An arginine projected from a helix of the target toward two helices of a 91-residue minibinder, meeting a glutamine, a glutamate and an isoleucine. The target was excinuclease ABC subunit C from Flavobacteriaceae, possibly a single domain of it. All structures and binding effects described here were computed, not measured.

Target sequence: MPFCYIIYSPQLDSYYTGSCANFDLRLKAHNSKKYVASYTSKSDDWKRFLVIQTETNKHALRLERKIKQMKSRVFIENLKKYPELVDKIKKQTSI

Starting binder sequence: SFRRILKRIIRIIHNVLVRAQDLGEVEAQKAMERGDSEALEKLLEFIGKTNPLADQSMALADKLGVDIDEDDDEEEVERVARELVNEAANQ

Predicted complex (target, then binder):
């Protein structure tokens, strides 16, 4: 079952949004130190913030895209605070 | 038109990257279950290296108004993604 996820780095005080088929393994990949200096990640302390299961991979991708387009830390924090907001955005991105 | 062709190329590339990450996770789970820590490490590295590329392709798709939901060349996307993951696991 696919997921749209949000993770948080206390070191960076930053959120990151993605989608995946296996959250535990994707989180391990984000925290792997082997390629951090070479390419992308500035941190290895990423933690689960919110994980949203969807019916299809396309729905997870639409949800990821929508959350990234908001470009809003407050929106991300509200998603965890208000479960009805998660329900709303899932409905808006279905199909 | 050139813009429509460019949009299709970006969609296909993004879909390959996303599918390869998902397949990489499947293969990493299998490697973990059989105790193959070398393959697991290579697959986690592959997933991590592709992540910024997937982010960049999504950002570009957004700028160009690309619909990433459309399925262009699904069979070819799947085949290329599987090849990338198999190569990563067997380096």
């Amino acid at each position: 079952m696919p997921f749209c996820y949000i993770i948080y780095s206390p070191q960076l005080d930053s959120y990151y949004t993605g989608s995946c088929a296996n959250f535990d393994l994707r989180l391990k990949a984000h925290n792997s130190k082997k390629y951090v200096a070479s390419y992308t990640s500035k941190s290895d302390d990423w933690k689960r913030f919110l994980v949203i299961q969807t019916e299809t991979n396309k729905h997870a991708l639409r949800l990821e895209r929508k959350i990234k387009q908001m470009k809003s830390r407050v929106f991300i924090e509200n998603l965890k605070k208000y479960p009805e907001l998660v329900d709303k955005i899932k409905k808006q991105t279905s199909i | 038109s050139f813009r429509r062709i460019l949009k299709r190329i970006i969609r296909i590339i993004h879909n390959v990257l996303v599918r390869a990450q998902d397949l990489g996770e499947v293969e990493a789970q299998k490697a973990m279950e059989r105790g193959d820590s070398e393959a697991l490490e290579k697959l986690l590295e592959f997933i991590g290296k592709t992540n910024p590329l997937a982010d960049q392709s999504m950002a570009l798709a957004d700028k160009l108004g690309v619909d990433i939901d459309e399925d262009d060349d699904e069979e070819e996307v799947e085949r290329v993604a599987r090849e990338l993951v198999n190569e990563a696991a067997n380096q």

Each design was compared with its parent, the best design up to that point. Residues belong to the binder unless marked as the target's.

Introducing leucine in place of Ile68 was predicted to raise binding. Both side chains lay against target Arg65 from a binder loop, but a backbone hydrogen bond to target Lys58 shifted from Asp69 to Leu68. Moving the side-chain branch away from the backbone may have let the loop settle more comfortably. This design became the parent.

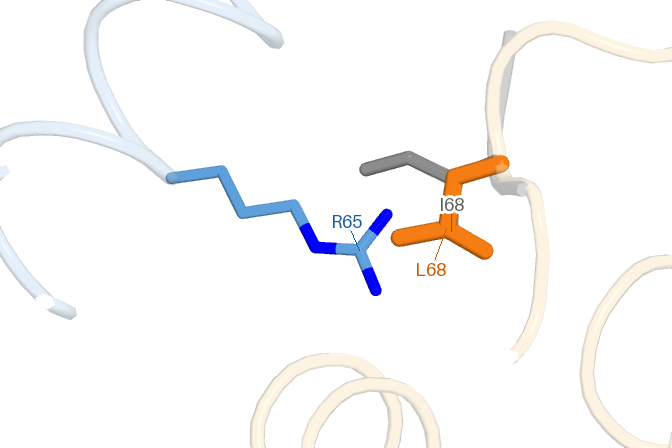
Leucine (orange) in place of Ile68 (gray), beside target Arg65 (blue). The close-ups each come from a single predicted structure, whose polar contacts are dashed; the text follows the consensus of the predictions, so the two can differ.

Tyrosine in place of Glu45 had no appreciable predicted effect. This second-helix position still rested on target Tyr35 and added a backbone hydrogen bond to it, while Leu44 lost contact with target Leu25. The changes may have offset each other, and the parent was kept.

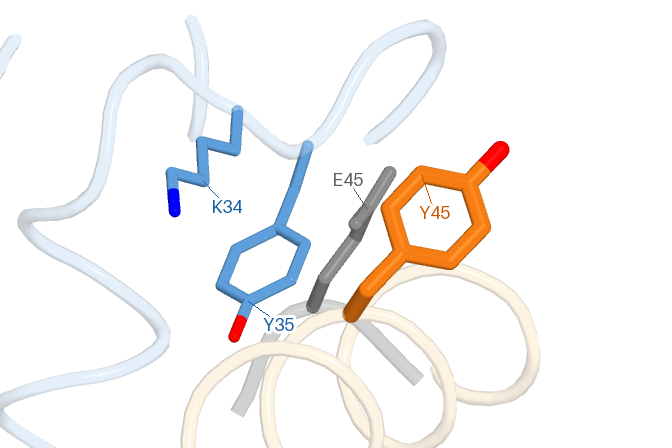
Tyrosine in place of Glu45, with target Lys34 and Tyr35.

Asparagine in place of Asp55, together with tyrosine in place of Leu68, was a large loss for modelled binding. On the second helix, the amide kept a hydrogen bond to target Tyr16 but no longer packed against it, and the salt bridge to target Lys68 became a hydrogen bond. Removing the charge may have cost more than was saved in repulsion from target Glu64. Tyr68 still lay against target Arg65, but nearby hydrogen bonds to target Arg65 and Gln69 disappeared, so either substitution could have been responsible.

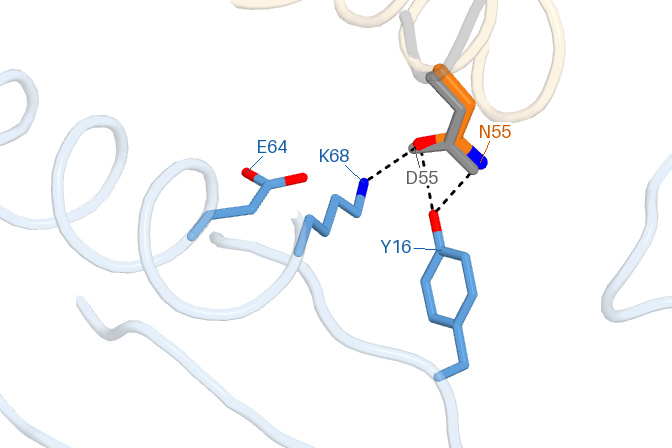
Asparagine in place of Asp55, with target Tyr16, Glu64 and Lys68.

With arginine in place of Ile47, predicted binding weakened sharply. The second-helix isoleucine had nestled against target Arg26 and Ala29, whereas the variant could not be placed reliably on the target. A long cation was probably ill suited to a nonpolar contact beside another arginine.

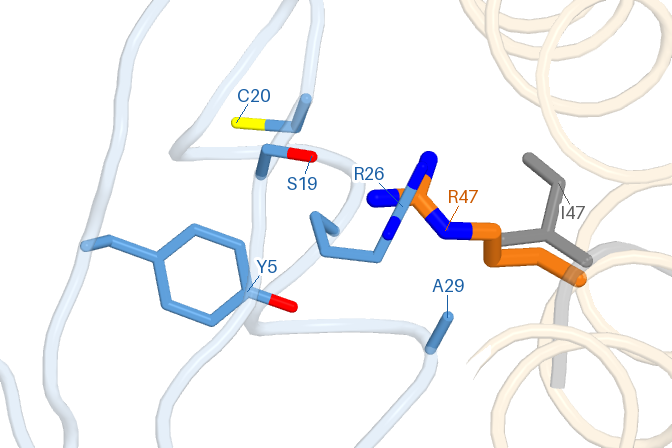
Arginine in place of Ile47, overlaid on the parent's pose near target Arg26 and Ala29.

Where glutamine stood in place of Glu45 and aspartate in place of Lys49, computed affinity was preserved. Gln45 lay against target Lys34 and Tyr35, and position 49 only grazed target Tyr35 with either charge. This edge of the second helix appeared tolerant, and neither substitution was retained.

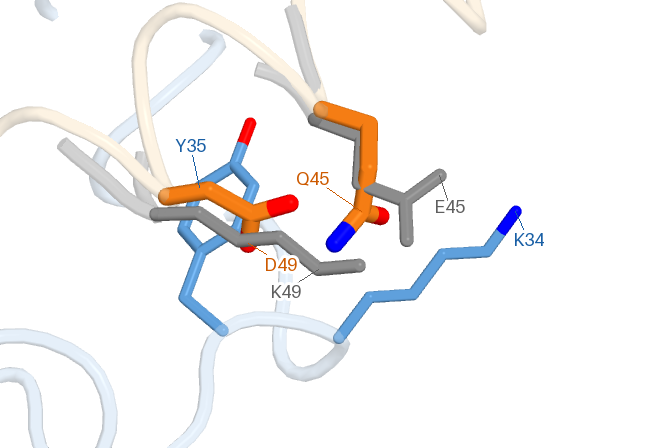
Glutamine in place of Glu45 and aspartate in place of Lys49, with target Lys34 and Tyr35.

For alanine in place of Gln29, the model expected binding to hold. The first helix gave up a hydrogen bond to target Asn22, leaving only faint contact with target Asn22 and Leu25. That bond was presumably worth little, as is common when water can replace a partner. The parent stayed unchanged.

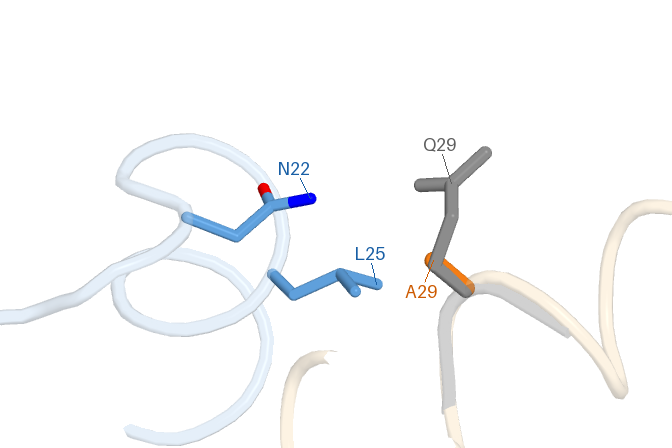
Alanine in place of Gln29, with target Asn22 and Leu25.

Introducing isoleucine in place of Ala28 and lysine in place of Leu44 was predicted to lower binding greatly. Ala28, on the first helix, had skimmed target Leu25, while Leu44, on the second, had packed against target Leu25 and Lys28. No dependable arrangement of the new complex emerged. Crowding at position 28 and like charge beside target Lys28 were both plausible causes.

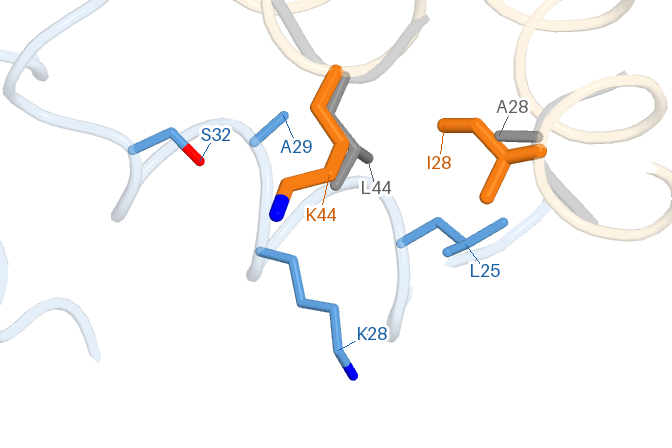
Lysine in place of Leu44 and isoleucine in place of Ala28, overlaid on the parent's pose near target Leu25, Lys28 and Ala29.

Glutamate in place of Gln21 was computed to be strongly unfavorable. The first-helix glutamine had leaned on target Arg26, but the acid scarcely reached it and formed no salt bridge. Ile47 also lost its contact with target Arg26 and gained one with target Tyr35. Another acid beside Asp22 and Glu25 may have disturbed the arrangement around the arginine.

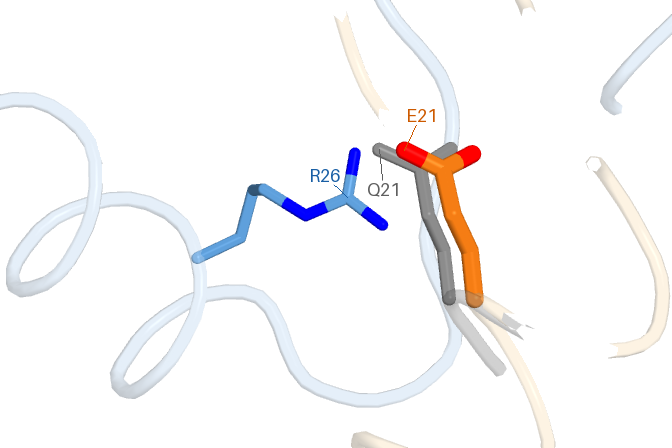
Glutamate in place of Gln21, with target Arg26.

Histidine in place of Pro52 was a gain for predicted binding. Proline had touched target Ser38, and histidine covered target Ala37 as well. Gln21 and Asn51 gained hydrogen bonds to target Arg26, and Ala28 replaced Leu44 against target Leu25. The benefit could have come from broader contact with the target loop or from relieving the second helix of a proline, which lacks a backbone hydrogen-bond donor. This design became the parent.

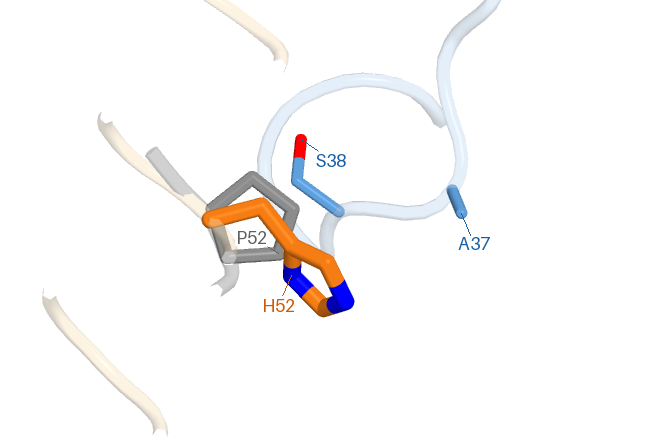
Histidine in place of Pro52, with target Ala37 and Ser38.

With tyrosine in place of Glu25 and methionine in place of His52, modelled binding weakened severely. From the first helix, Glu25 had hydrogen-bonded to the backbone of target Ala21 and Asn22 and formed a salt bridge with target Arg26. Tyrosine instead lay across target Leu25, Arg26 and Ala29, hydrogen-bonding to the arginine, which now paired with Asp22. Met52 reached target Ala37 but not target Ser38. The lost backbone bonds may have mattered, although the substitutions were not separated.

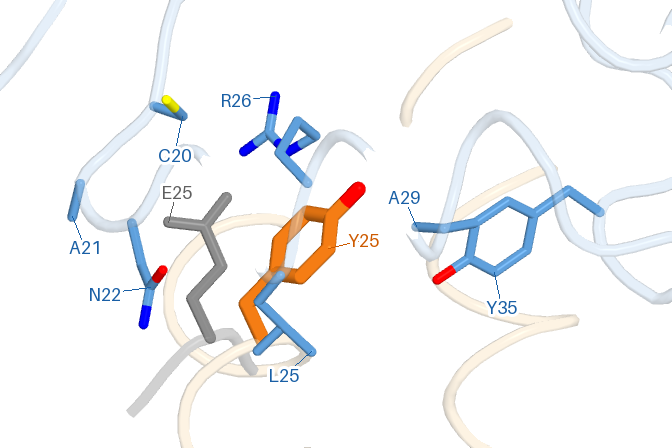
Tyrosine in place of Glu25, with target Ala21, Asn22, Leu25, Arg26 and Ala29.

Where glutamate stood in place of Asn51 and leucine in place of Asp69, predicted affinity dropped. On the second helix, Asn51 had hydrogen-bonded to target Tyr16 and Arg26; glutamate bonded to target Tyr5, Tyr16 and His30 and paired with the arginine's charge. In the loop, Leu69 packed against target Leu61 and Arg62 but forfeited the salt bridge to the latter. That loss, or the cost of removing water from Glu51, may have outweighed the new bonds.

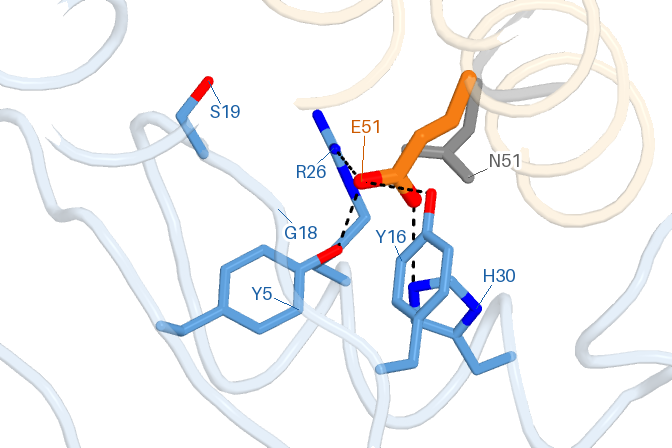
Glutamate in place of Asn51, with target Tyr5, Tyr16, Arg26 and His30.

For lysine in place of Glu45 and arginine in place of Asn51, the model expected binding to fall steeply. Lys45 retained little of the contact with target Lys34. Arg51 kept the hydrogen bond to target Tyr16 and gained a salt bridge to target Glu64, but brought its charge close to target Arg26 and Lys68. Repulsion there was a likely contributor, though Lys45 could have added to it.

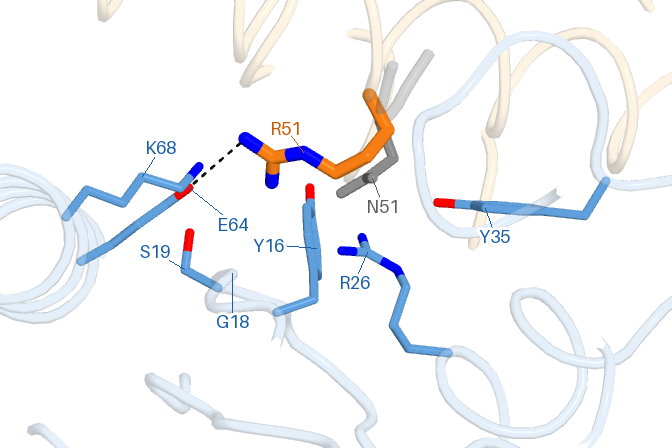
Arginine in place of Asn51, with target Tyr16, Arg26, Glu64 and Lys68.

Introducing serine in place of Glu25 and glutamine in place of Asn51 was predicted to lower binding. Gln51 preserved the hydrogen bonds to target Tyr16 and Arg26. The short, neutral serine lost the bonds to the target backbone and the salt bridge to target Arg26, and Gln21 lost its hydrogen bond to that arginine. The contacts pointed toward position 25 without proving it responsible.

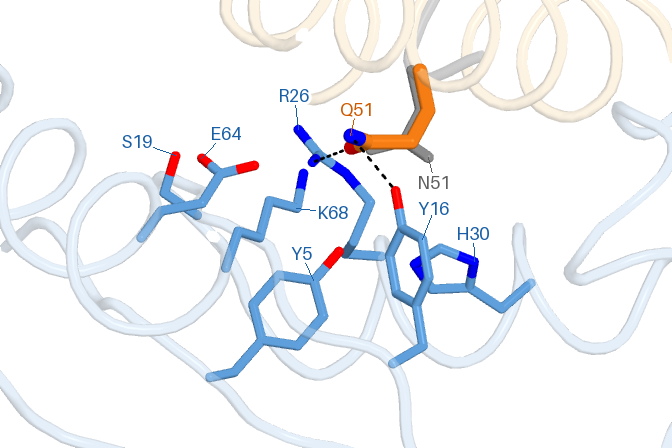
Glutamine in place of Asn51, with target Tyr16 and Arg26.

Tyrosine in place of Gln21, combined with isoleucine in place of Leu44, was highly unfavorable in the model. Tyr21 left target Arg26 and hydrogen-bonded to the backbone of target Ser19 and Cys20. Ile44 stayed on target Ala29 but exchanged target Lys28 for target Tyr35. The new contacts apparently did not compensate for those surrendered along the target helix.

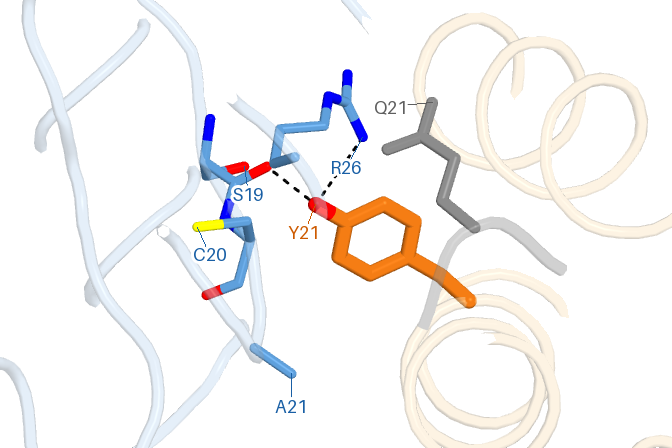
Tyrosine in place of Gln21, with target Ser19, Cys20 and Arg26.

Leucine in place of Asp69, this time alone, was a loss for computed binding. It rested against target Lys58 and Arg62, but lacked the backbone hydrogen bond to the first and the salt bridge to the second. This basic patch seemed to prefer an acid. The substitution could thus have accounted for the earlier decline alongside Glu51, whose own effect remained uncertain.

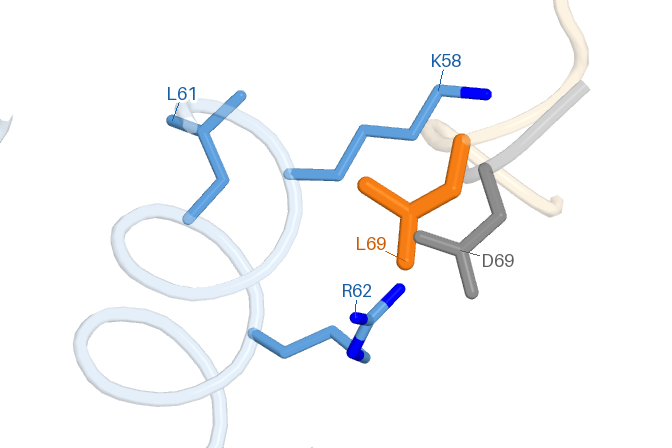
Leucine in place of Asp69, with target Lys58, Leu61 and Arg62.

With glutamate in place of Leu40, predicted binding weakened. The second-helix leucine had only brushed target Leu25, and glutamate gained a salt bridge to target Lys28, so the contacts did not explain the result. Leucine may have supported the binder's own fold.

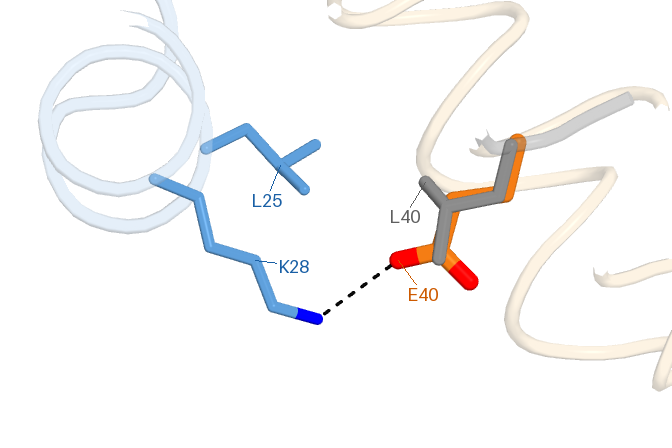
Glutamate in place of Leu40, with target Leu25 and Lys28.

Where glutamine alone stood in place of Glu45, modelled affinity was maintained. Acid and amide both lay against target Lys34, again suggesting that the negative charge was dispensable. The parent was kept.

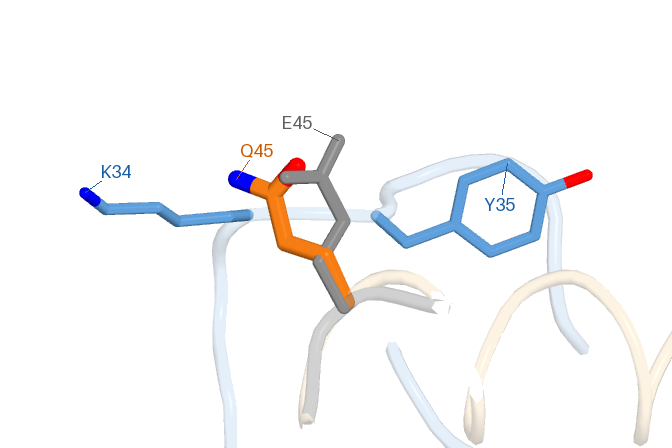
Glutamine in place of Glu45, with target Lys34 and Tyr35.

For glutamine in place of Met32 and alanine in place of Gly48, the model expected binding to rise. On the first helix, methionine's packing against target Leu25 gave way to glancing contact with target Leu25 and Lys28. Ala48, like glycine, hardly met target Ala29, and it also skimmed target Tyr35. These contacts offered little explanation. Alanine may have steadied the second helix, but neither substitution was tested alone, and both were carried forward.

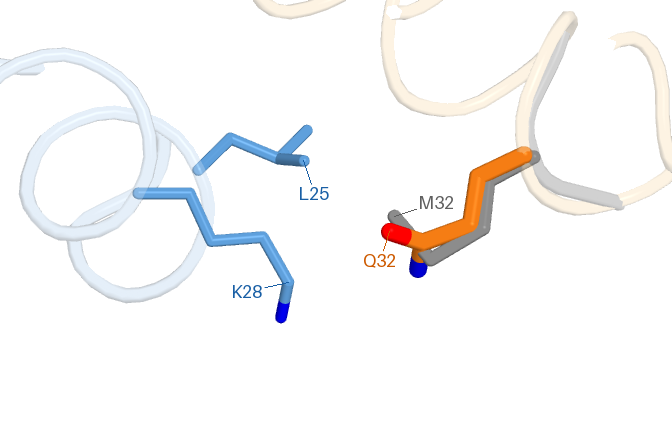
Glutamine in place of Met32, with target Leu25 and Lys28.

Introducing asparagine in place of Asp71 was predicted to leave binding intact. The loop's salt bridge to target Lys58 became a hydrogen bond, and Leu68 gained a backbone bond to the same lysine. Neutral partners seemed sufficient here, and the substitution was not retained.

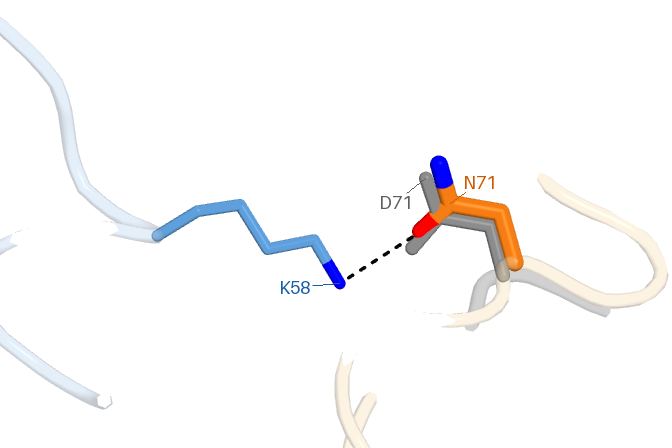
Asparagine in place of Asp71, with target Lys58.

The best design overall carried glutamine in place of Met32, alanine in place of Gly48, histidine in place of Pro52 and leucine in place of Ile68. It was predicted to bind far better than the starting design, with a confidently modelled interface.

Final binder sequence: SFRRILKRIIRIIHNVLVRAQDLGEVEAQKAQERGDSEALEKLLEFIAKTNHLADQSMALADKLGVDLDEDDDEEEVERVARELVNEAANQ

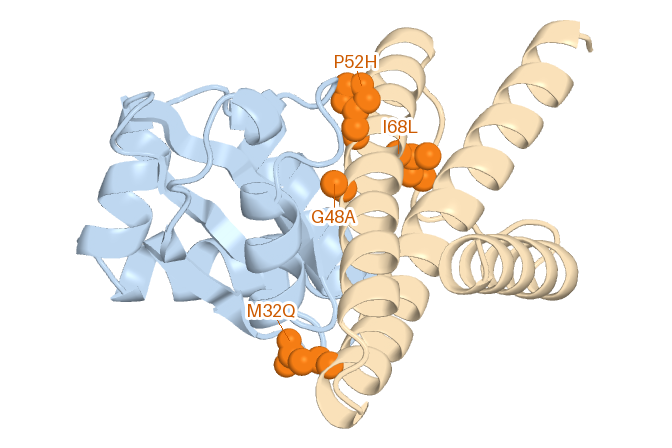
The final complex, with the target in pale blue, the binder in pale orange and side chains that differ from the start as orange spheres.

The predictions favored a binder that surrounded target Arg26 with a neutral amide at position 21, a nonpolar isoleucine at 47, an asparagine at 51 and a glutamate at 25 that also reached the target backbone. They preferred histidine to proline at 52, against target Ala37 and Ser38. Along the basic helix bearing target Lys58, Arg62 and Arg65, they favored leucine at 68 and an acid at 69. Support for Glu25 and Asn51 came only from paired substitutions, as did that for Asp55 opposite target Lys68, Leu44 against target Lys28 and Ala29, a small residue at 28, and Gln32 with Ala48.

Positions 29, 45, 49 and 71 tolerated at least some change. The predictions argued against arginine at 47, glutamate at 21 or 40 and leucine at 69, and less directly against positive charge at 44 or 51 and tyrosine at 21, 25 or 68. On the whole, they favored preserving the contacts around target Arg26 over adding salt bridges.